User: This nanobody covers a surface of strands and adjoining loops on an S24 family peptidase from Klebsiella.

Target: MRDDGEDDKKPSHMNHDVFRVDILDLAVSAGPGIVNQEFVEILRSVEYAPADANHMFDGRKAENIRIINVRGDSMSGTIEPGDLLFVDISVKSFDGDGIYAFLYDDTAHVKRLQKMKDKLLVISDNKIYTPWDPIEKDEMNRVFVFGKVIGSMPQTYRKHG

Starting binder: QVQLQESGGGLVQAGSSLRLACAATGSFYFFIRWGWYRQAPGKQRGMVAIIRWNGDEKYADSVKGRFTISRDNAKNTVYLQMNSLKPEDTATYYCHAKALLSLESLDDVEDYWGQGTQVTVSS

Backbone model:
Amino acid sequence: MRDDGEDDKKPSHMNHDVFRVDILDLAVSAGPGIVNQEFVEILRSVEYAPADANHMFDGRKAENIRIINVRGDSMSGTIEPGDLLFVDISVKSFDGDGIYAFLYDDTAHVKRLQKMKDKLLVISDNKIYTPWDPIEKDEMNRVFVFGKVIGSMPQTYRKHG
Amino acid sequence: QVQLQESGGGLVQAGSSLRLACAATGSFYFFIRWGWYRQAPGKQRGMVAIIRWNGDEKYADSVKGRFTISRDNAKNTVYLQMNSLKPEDTATYYCHAKALLSLESLDDVEDYWGQGTQVTVSS
């Protein structure tokens, strides 16, 4: 019952009706050694109603959310291989216990980080994996936080013929 | 999608200095490491100097105190200042970058190499 007098010429849902998370073909960053690319192709987008987005993302801006595919099983029990992760890339450092996407030295990881006094625990929720030695305060220059995992979405497909 | 272009090589006398530059273009999210390798004829390619994302620098023992790596983020360029050059520094010098291409896949890490620039140090 909204077809009578509504102007439907608006080209975008971002400002009015929807929370849109774009999956981009190219990454654009202001980080070290990055070239700012003016051409960004949107491969696809996922749109959420504002009420759902408020629930899922706690009022975070859509532009700060990225989707990451999970391939490993070190977080099984919490995040399974094939799940999509919603990552807040505006989080650039540890800001409380939770799951983070981060670089340690030269390797990227998705793990649970937990503050314990002056150390940072790195926990694989899959108990088959050996826990890391805690990251000491004077080792924090070896850690670069890409963002905080704020949610995940299981991807399950069952073919029936 | 990263291109690396070296410049600054040449023929010099022992004791001289050269400054190599490597300019990066293209699309990537993050350079994990960026630096210089060299290969003399009949030798394996070896690390000369690298700079990591956090600013840490590493040098081969044979060049410590003589070579200095630096970067200019505004120009997307890494430099190798080579002082007190010796004939054994003669090699093709390659720019190398290890880059995370996008955040969508944290395993999408690629190595990129330049075409190389010749440095020849005569006695």

Model: Every structure and outcome here is a computed prediction, untested by experiment. Numbering runs sequentially along each chain, without an antibody scheme. Each round is compared with the baseline, the best design so far.

User: Binder Phe30, in CDR1, rests against target Leu103, Phe144 and Phe146. Does phenylalanine 30 to tyrosine make it attach better?

Model: No, it is predicted to attach far less well. No reliable pose emerges, but this greasy patch probably disfavors a buried hydroxyl.

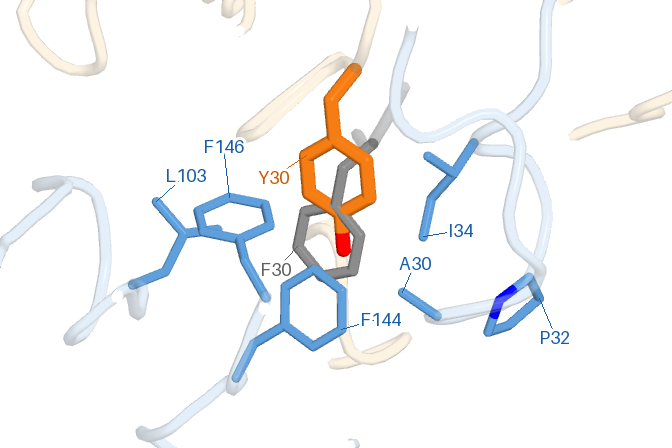
Phenylalanine 30 to tyrosine near target Leu103, Phe144 and Phe146, with the old side chain gray, the new orange and target residues blue. These views use one predicted model apiece and draw its polar contacts as dashes; the text goes by what most predictions agree on, which may be fewer bonds.

User: Binder Ser27 grazes target Leu26, and Ser102 has no steady partner. Is serine 27 to alanine with serine 102 to proline better or worse?

Model: Worse, by prediction. The pose is uncertain, so contacts offer no explanation, and neither swap can be singled out.

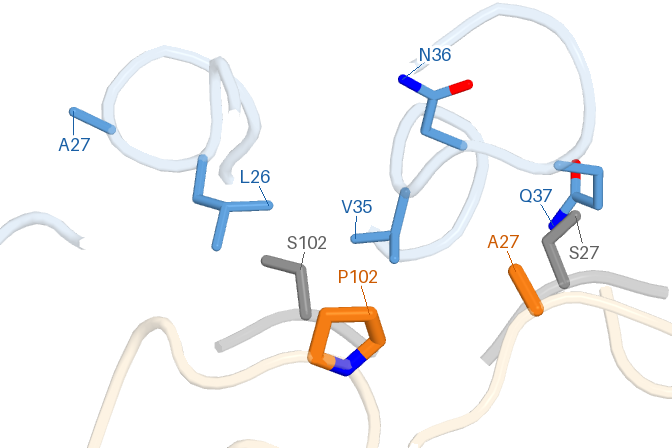
Serine 27 to alanine and serine 102 to proline, with target Leu26, Ala27 and Val35.

User: Binder Trp53 lies against target Leu103 and Arg142 through Phe144, and hydrogen-bonds to Asp105's backbone. Binder Glu104 pairs backbones with target Asn69. Does tryptophan 53 to tyrosine plus glutamate 104 to valine give a better binder?

Model: No, a poorer one is predicted, with no dependable pose. A smaller ring may cover less surface, but either swap could be responsible.

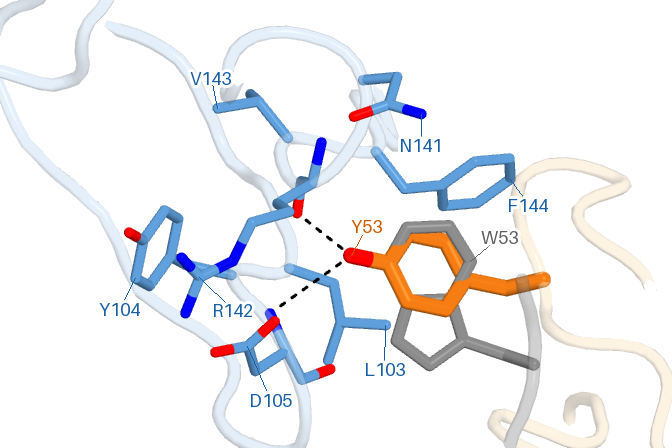
Tryptophan 53 to tyrosine near target Leu103, Asp105 and Phe144.

User: Binder Ser105, in CDR3, hydrogen-bonds to target Arg71. How would you classify binding after serine 105 to tyrosine?

Model: Increased, in the prediction, so this becomes the baseline. The ring lies against target Asn69 and Arg71, while binder Asp107 and Asp108 gain salt bridges to Arg71. Broader contact and charge pairing probably both help.

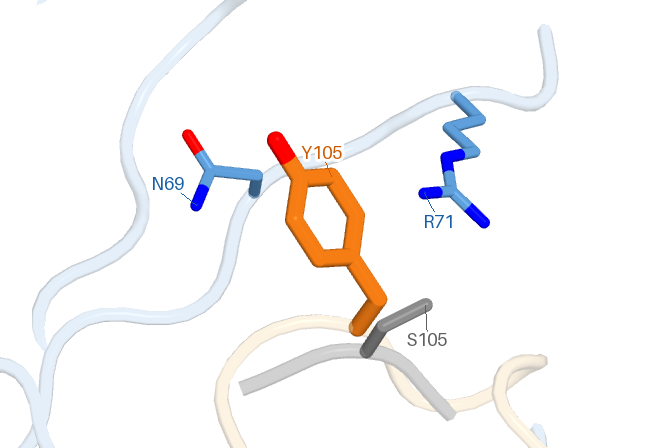
Serine 105 to tyrosine beside target Asn69 and Arg71.

User: Binder Asp107 now leans on target Arg71 in a salt bridge. What happens to affinity with aspartate 107 to asparagine?

Model: Predicted affinity falls. Asparagine only brushes target Ala108, and binder Asp108 loses its bridge too. The shape is similar, so the charge likely matters.

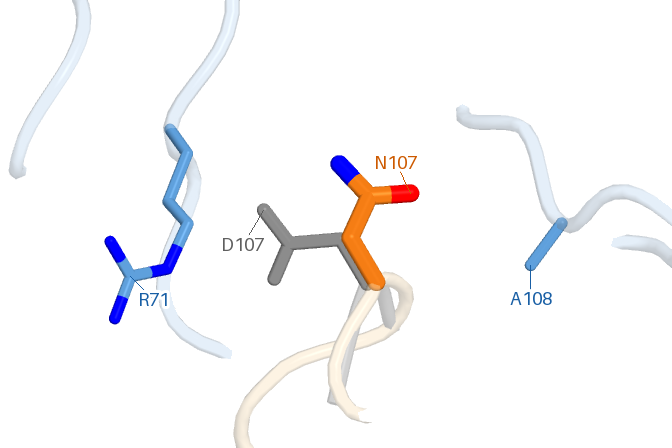
Aspartate 107 to asparagine, with target Arg71 and Ala108.

User: In this baseline, binder Phe30 contacts target Leu103 and Phe144. Would phenylalanine 30 to leucine strengthen the grip?

Model: No, modelled binding stays roughly where it was, and Phe30 remains. Leucine lightly touches target Gly33 through Val35 and Leu103. Binder Arg52 gains contact with target Asp105, while binder Asp108 loses its bridge. Being nonpolar seems more important here than being aromatic.

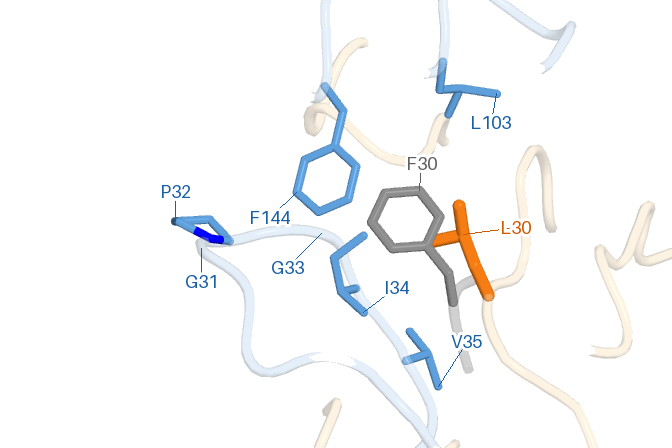
Phenylalanine 30 to leucine near target Ile34, Val35 and Leu103.

User: Binder Phe30 has those same partners, and Arg52 forms a salt bridge with target Asp106. Does phenylalanine 30 to arginine with arginine 52 to lysine improve attachment?

Model: No, predicted attachment is far poorer, without a trustworthy pose. A charge in the greasy patch is a plausible cause, though the lysine may contribute.

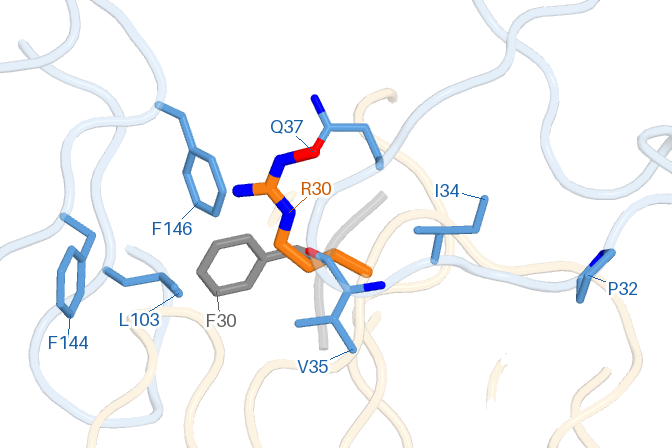
Phenylalanine 30 to arginine near target Leu103, Phe144 and Phe146.

User: Binder Leu106 nestles against target Ile68, Ala108 and Phe146. Would leucine 106 to valine be better or worse?

Model: Far worse, as computed, and the pose becomes uncertain. Valine is nonpolar too, but shorter and branched nearer the backbone, so it probably cannot fill that space.

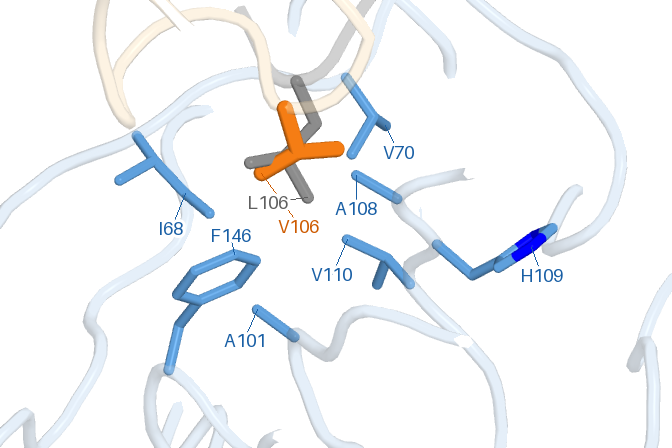
Leucine 106 to valine among target Ile68, Ala108 and Phe146.

User: With binder Phe30 against target Leu103 and Phe144, does phenylalanine 30 to tyrosine make a better binder on the Tyr105 baseline?

Model: No, a much poorer one is predicted, again lacking a reliable pose. Since leucine is tolerated, polarity or extra length is the likely problem.

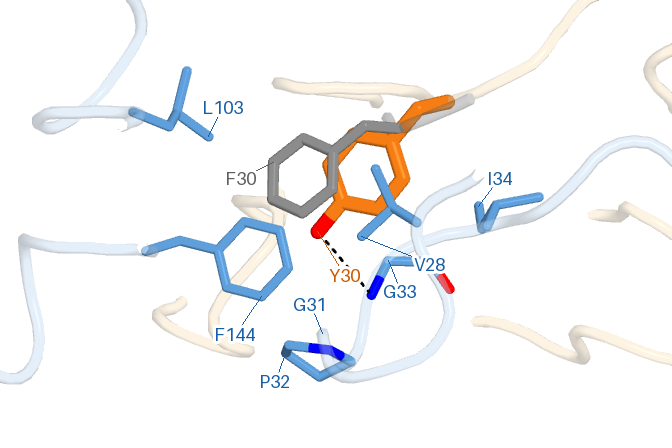
Phenylalanine 30 to tyrosine near target Ile34, Leu103 and Phe144.

User: Binder Ser102 just grazes target Asp25. Is binding increased, decreased or unchanged by serine 102 to tyrosine?

Model: Predicted binding is increased, and the swap joins the baseline. The pose shifts and the ring settles against target Asp25, probably covering surface that serine cannot reach.

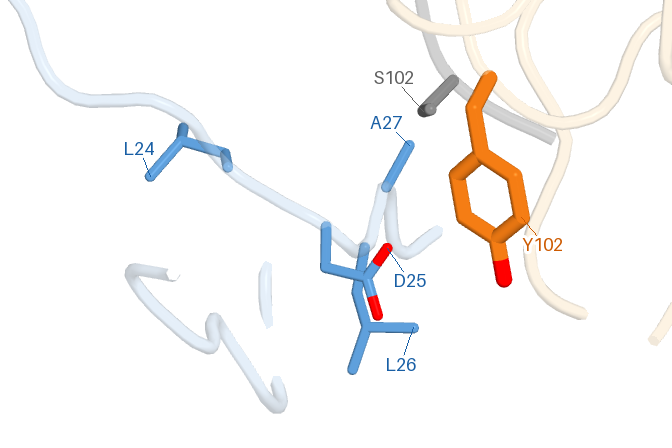
Serine 102 to tyrosine beside target Leu24, Asp25 and Leu26.

User: Binder Ser27 has no steady target contact. What does serine 27 to leucine do to affinity?

Model: Computed affinity falls. Leucine only skims target Ser29, the pose moves, and binder Arg52 loses its salt bridge to target Asp105. The bulk seems to disturb more than it adds.

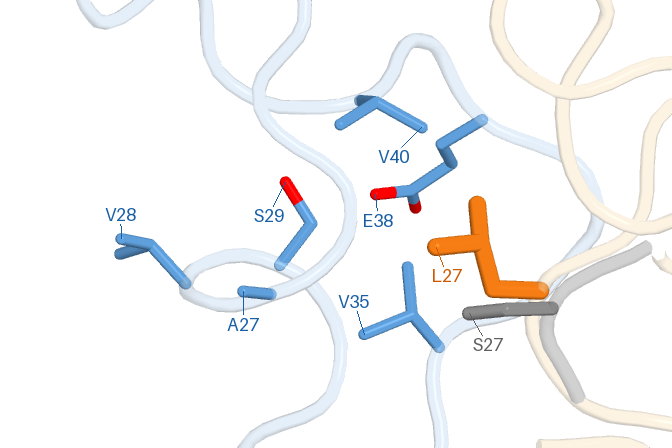
Serine 27 to leucine near target Ala27, Val28 and Ser29.

User: Binder Phe28 lightly touches target Ala27. Would phenylalanine 28 to histidine tighten the grip?

Model: No, it weakens the predicted grip. In a shifted pose, histidine meets target Asp25, Val40 and Glu41, and binder Phe30 and Leu100 reach target Leu26. But binder Tyr29, Arg52 and Leu103 lose their links to target Phe146, Asp105 and Arg66, respectively. Those losses apparently outweigh the gains.

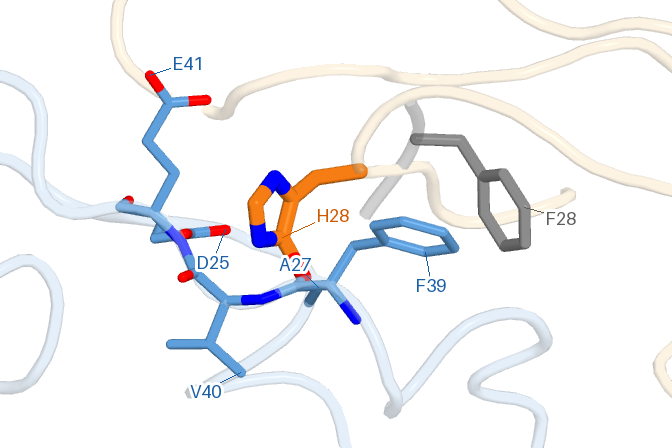
Phenylalanine 28 to histidine near target Asp25, Val40 and Glu41, with the old binder laid onto the new pose.

User: Binder Arg33 lies against target Asp106 in a salt bridge. Does the binder attach better after arginine 33 to histidine?

Model: No, about as before in the prediction, so Arg33 stays. The pose shifts and histidine makes only faint contact with target Asp106, suggesting this bridge is dispensable.

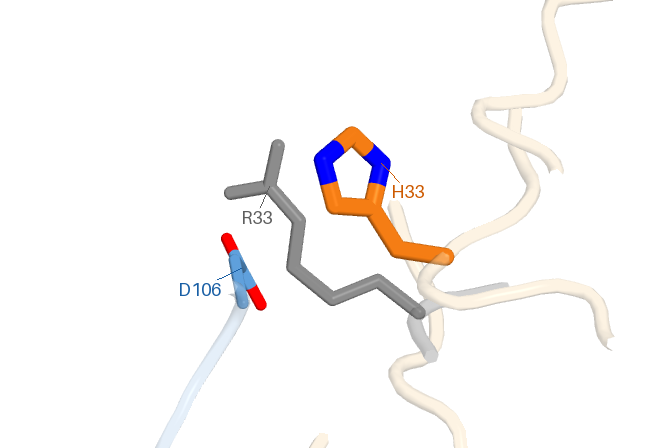
Arginine 33 to histidine beside target Asp106.

User: Binder Asp56 brushes target Asn141, and binder Asp108 bridges to target Arg71. Is aspartate 56 to valine with aspartate 108 to leucine better or worse?

Model: Far better, by prediction, and both enter the baseline. Binder Val56 has no steady partner, while Leu108 rests on target Phe39. The pose shifts, bringing binder Tyr102 against target Leu24 and Glu41, with a hydrogen bond to the latter. New nonpolar contact may help, as may shedding negative charge, but neither swap is tested alone.

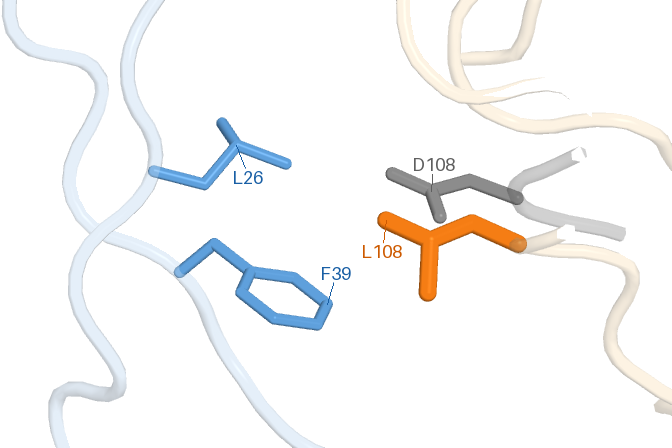
Aspartate 108 to leucine near target Leu26 and Phe39, with the old binder laid onto the new pose.

User: Binder Glu104 touches target Leu24, forms a salt bridge with Arg66, and hydrogen-bonds through its backbone to Asn69. Does glutamate 104 to alanine give a better binder?

Model: No, a poorer one is expected. The backbone bonds survive, but the side-chain contacts vanish. Binder Tyr102 loses target Glu41, and Tyr105 loses its hydrogen bond to target Leu24, although binder Arg33 gains contact with target Asp106. The glutamate probably helps position the whole loop.

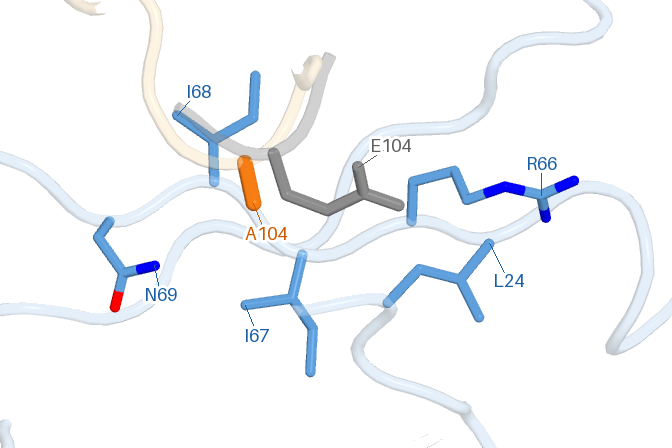
Glutamate 104 to alanine near target Leu24, Arg66 and Asn69.

User: Binder Leu100 sits against target Phe146. How would you classify binding after leucine 100 to tyrosine?

Model: Sharply decreased, as modelled. Tyrosine instead contacts target Leu103 and Ala108 and hydrogen-bonds to the backbone of Asp106 and Ala108. The pose shifts, and binder Tyr105 gains contact with target Leu24. However, binder Ile32 leaves target Leu103, and Tyr102 loses target Leu24 and its Glu41 hydrogen bond. The larger ring probably displaces its neighbors.

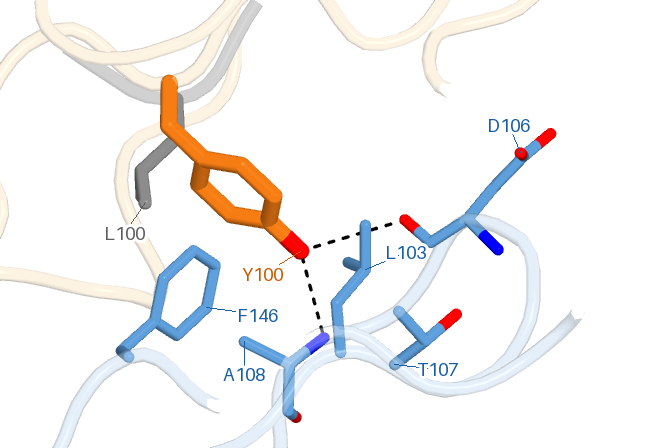
Leucine 100 to tyrosine near target Leu103, Ala108 and Phe146.

User: Binder Tyr105 lies against target Leu26 and Asn69, hydrogen-bonding to Asn69 and Leu24's backbone. What happens to affinity with tyrosine 105 to glutamate?

Model: Predicted affinity falls steeply. Glutamate keeps target Asn69 and bridges to Arg71, but loses Leu24 and Leu26. As the pose shifts, binder Tyr102 loses target Glu41, and Glu104 loses its bridge to target Arg66. Charge seems a poor substitute for the ring's reach.

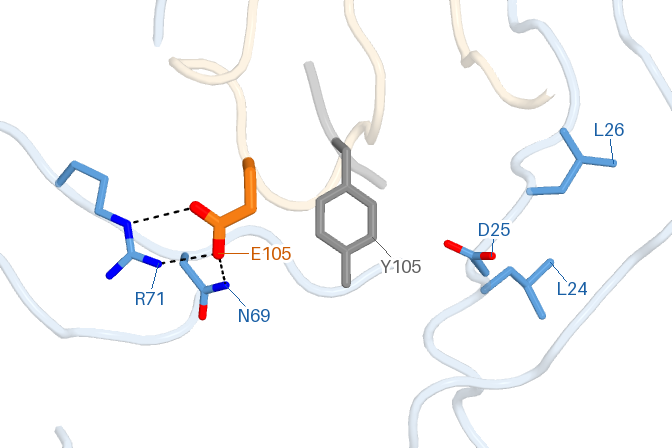
Tyrosine 105 to glutamate near target Leu26, Asn69 and Arg71.

User: Which design is best overall, and what does this target want?

Model: The best carries aspartate 56 to valine, serine 102 to tyrosine, serine 105 to tyrosine and aspartate 108 to leucine. It is predicted to bind far better than the start, with a confidently modelled interface.

Final binder: QVQLQESGGGLVQAGSSLRLACAATGSFYFFIRWGWYRQAPGKQRGMVAIIRWNGVEKYADSVKGRFTISRDNAKNTVYLQMNSLKPEDTATYYCHAKALLYLEYLDLVEDYWGQGTQVTVSS

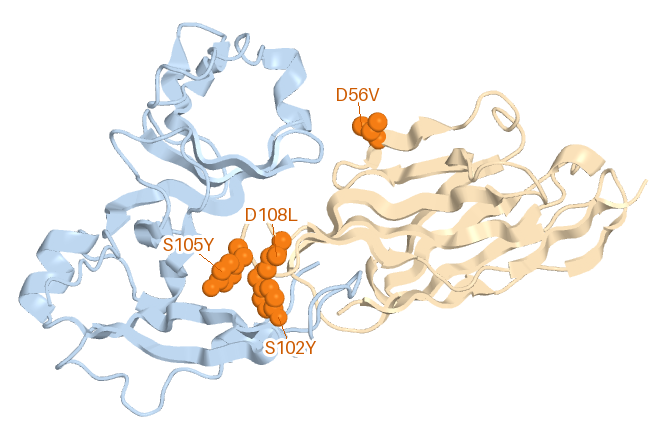
The final complex, with the target pale blue, the binder pale orange and side chains differing from the start as orange spheres.

The predictions favor well-fitted nonpolar side chains over target Ile68, Leu103, Phe144 and Phe146: phenylalanine or leucine at binder position 30, and leucine at 100 and 106. Binder Tyr29, Ile32, Trp53 and Leu103 also cover this patch, though none is tested alone.

Beside it, they favor binder tyrosines at 102 and 105, reaching target Leu24, Leu26, Glu41 and Asn69, and acids at binder 104 and 107, facing target Arg66 and Arg71. Binder Val56 and Leu108 are supported only as a pair.

They disfavor tyrosine at binder 30 or 100, leucine at 27, histidine at 28, a shorter side chain at 106, neutralizing 104 or 107, and trading the ring at 105 for a charge.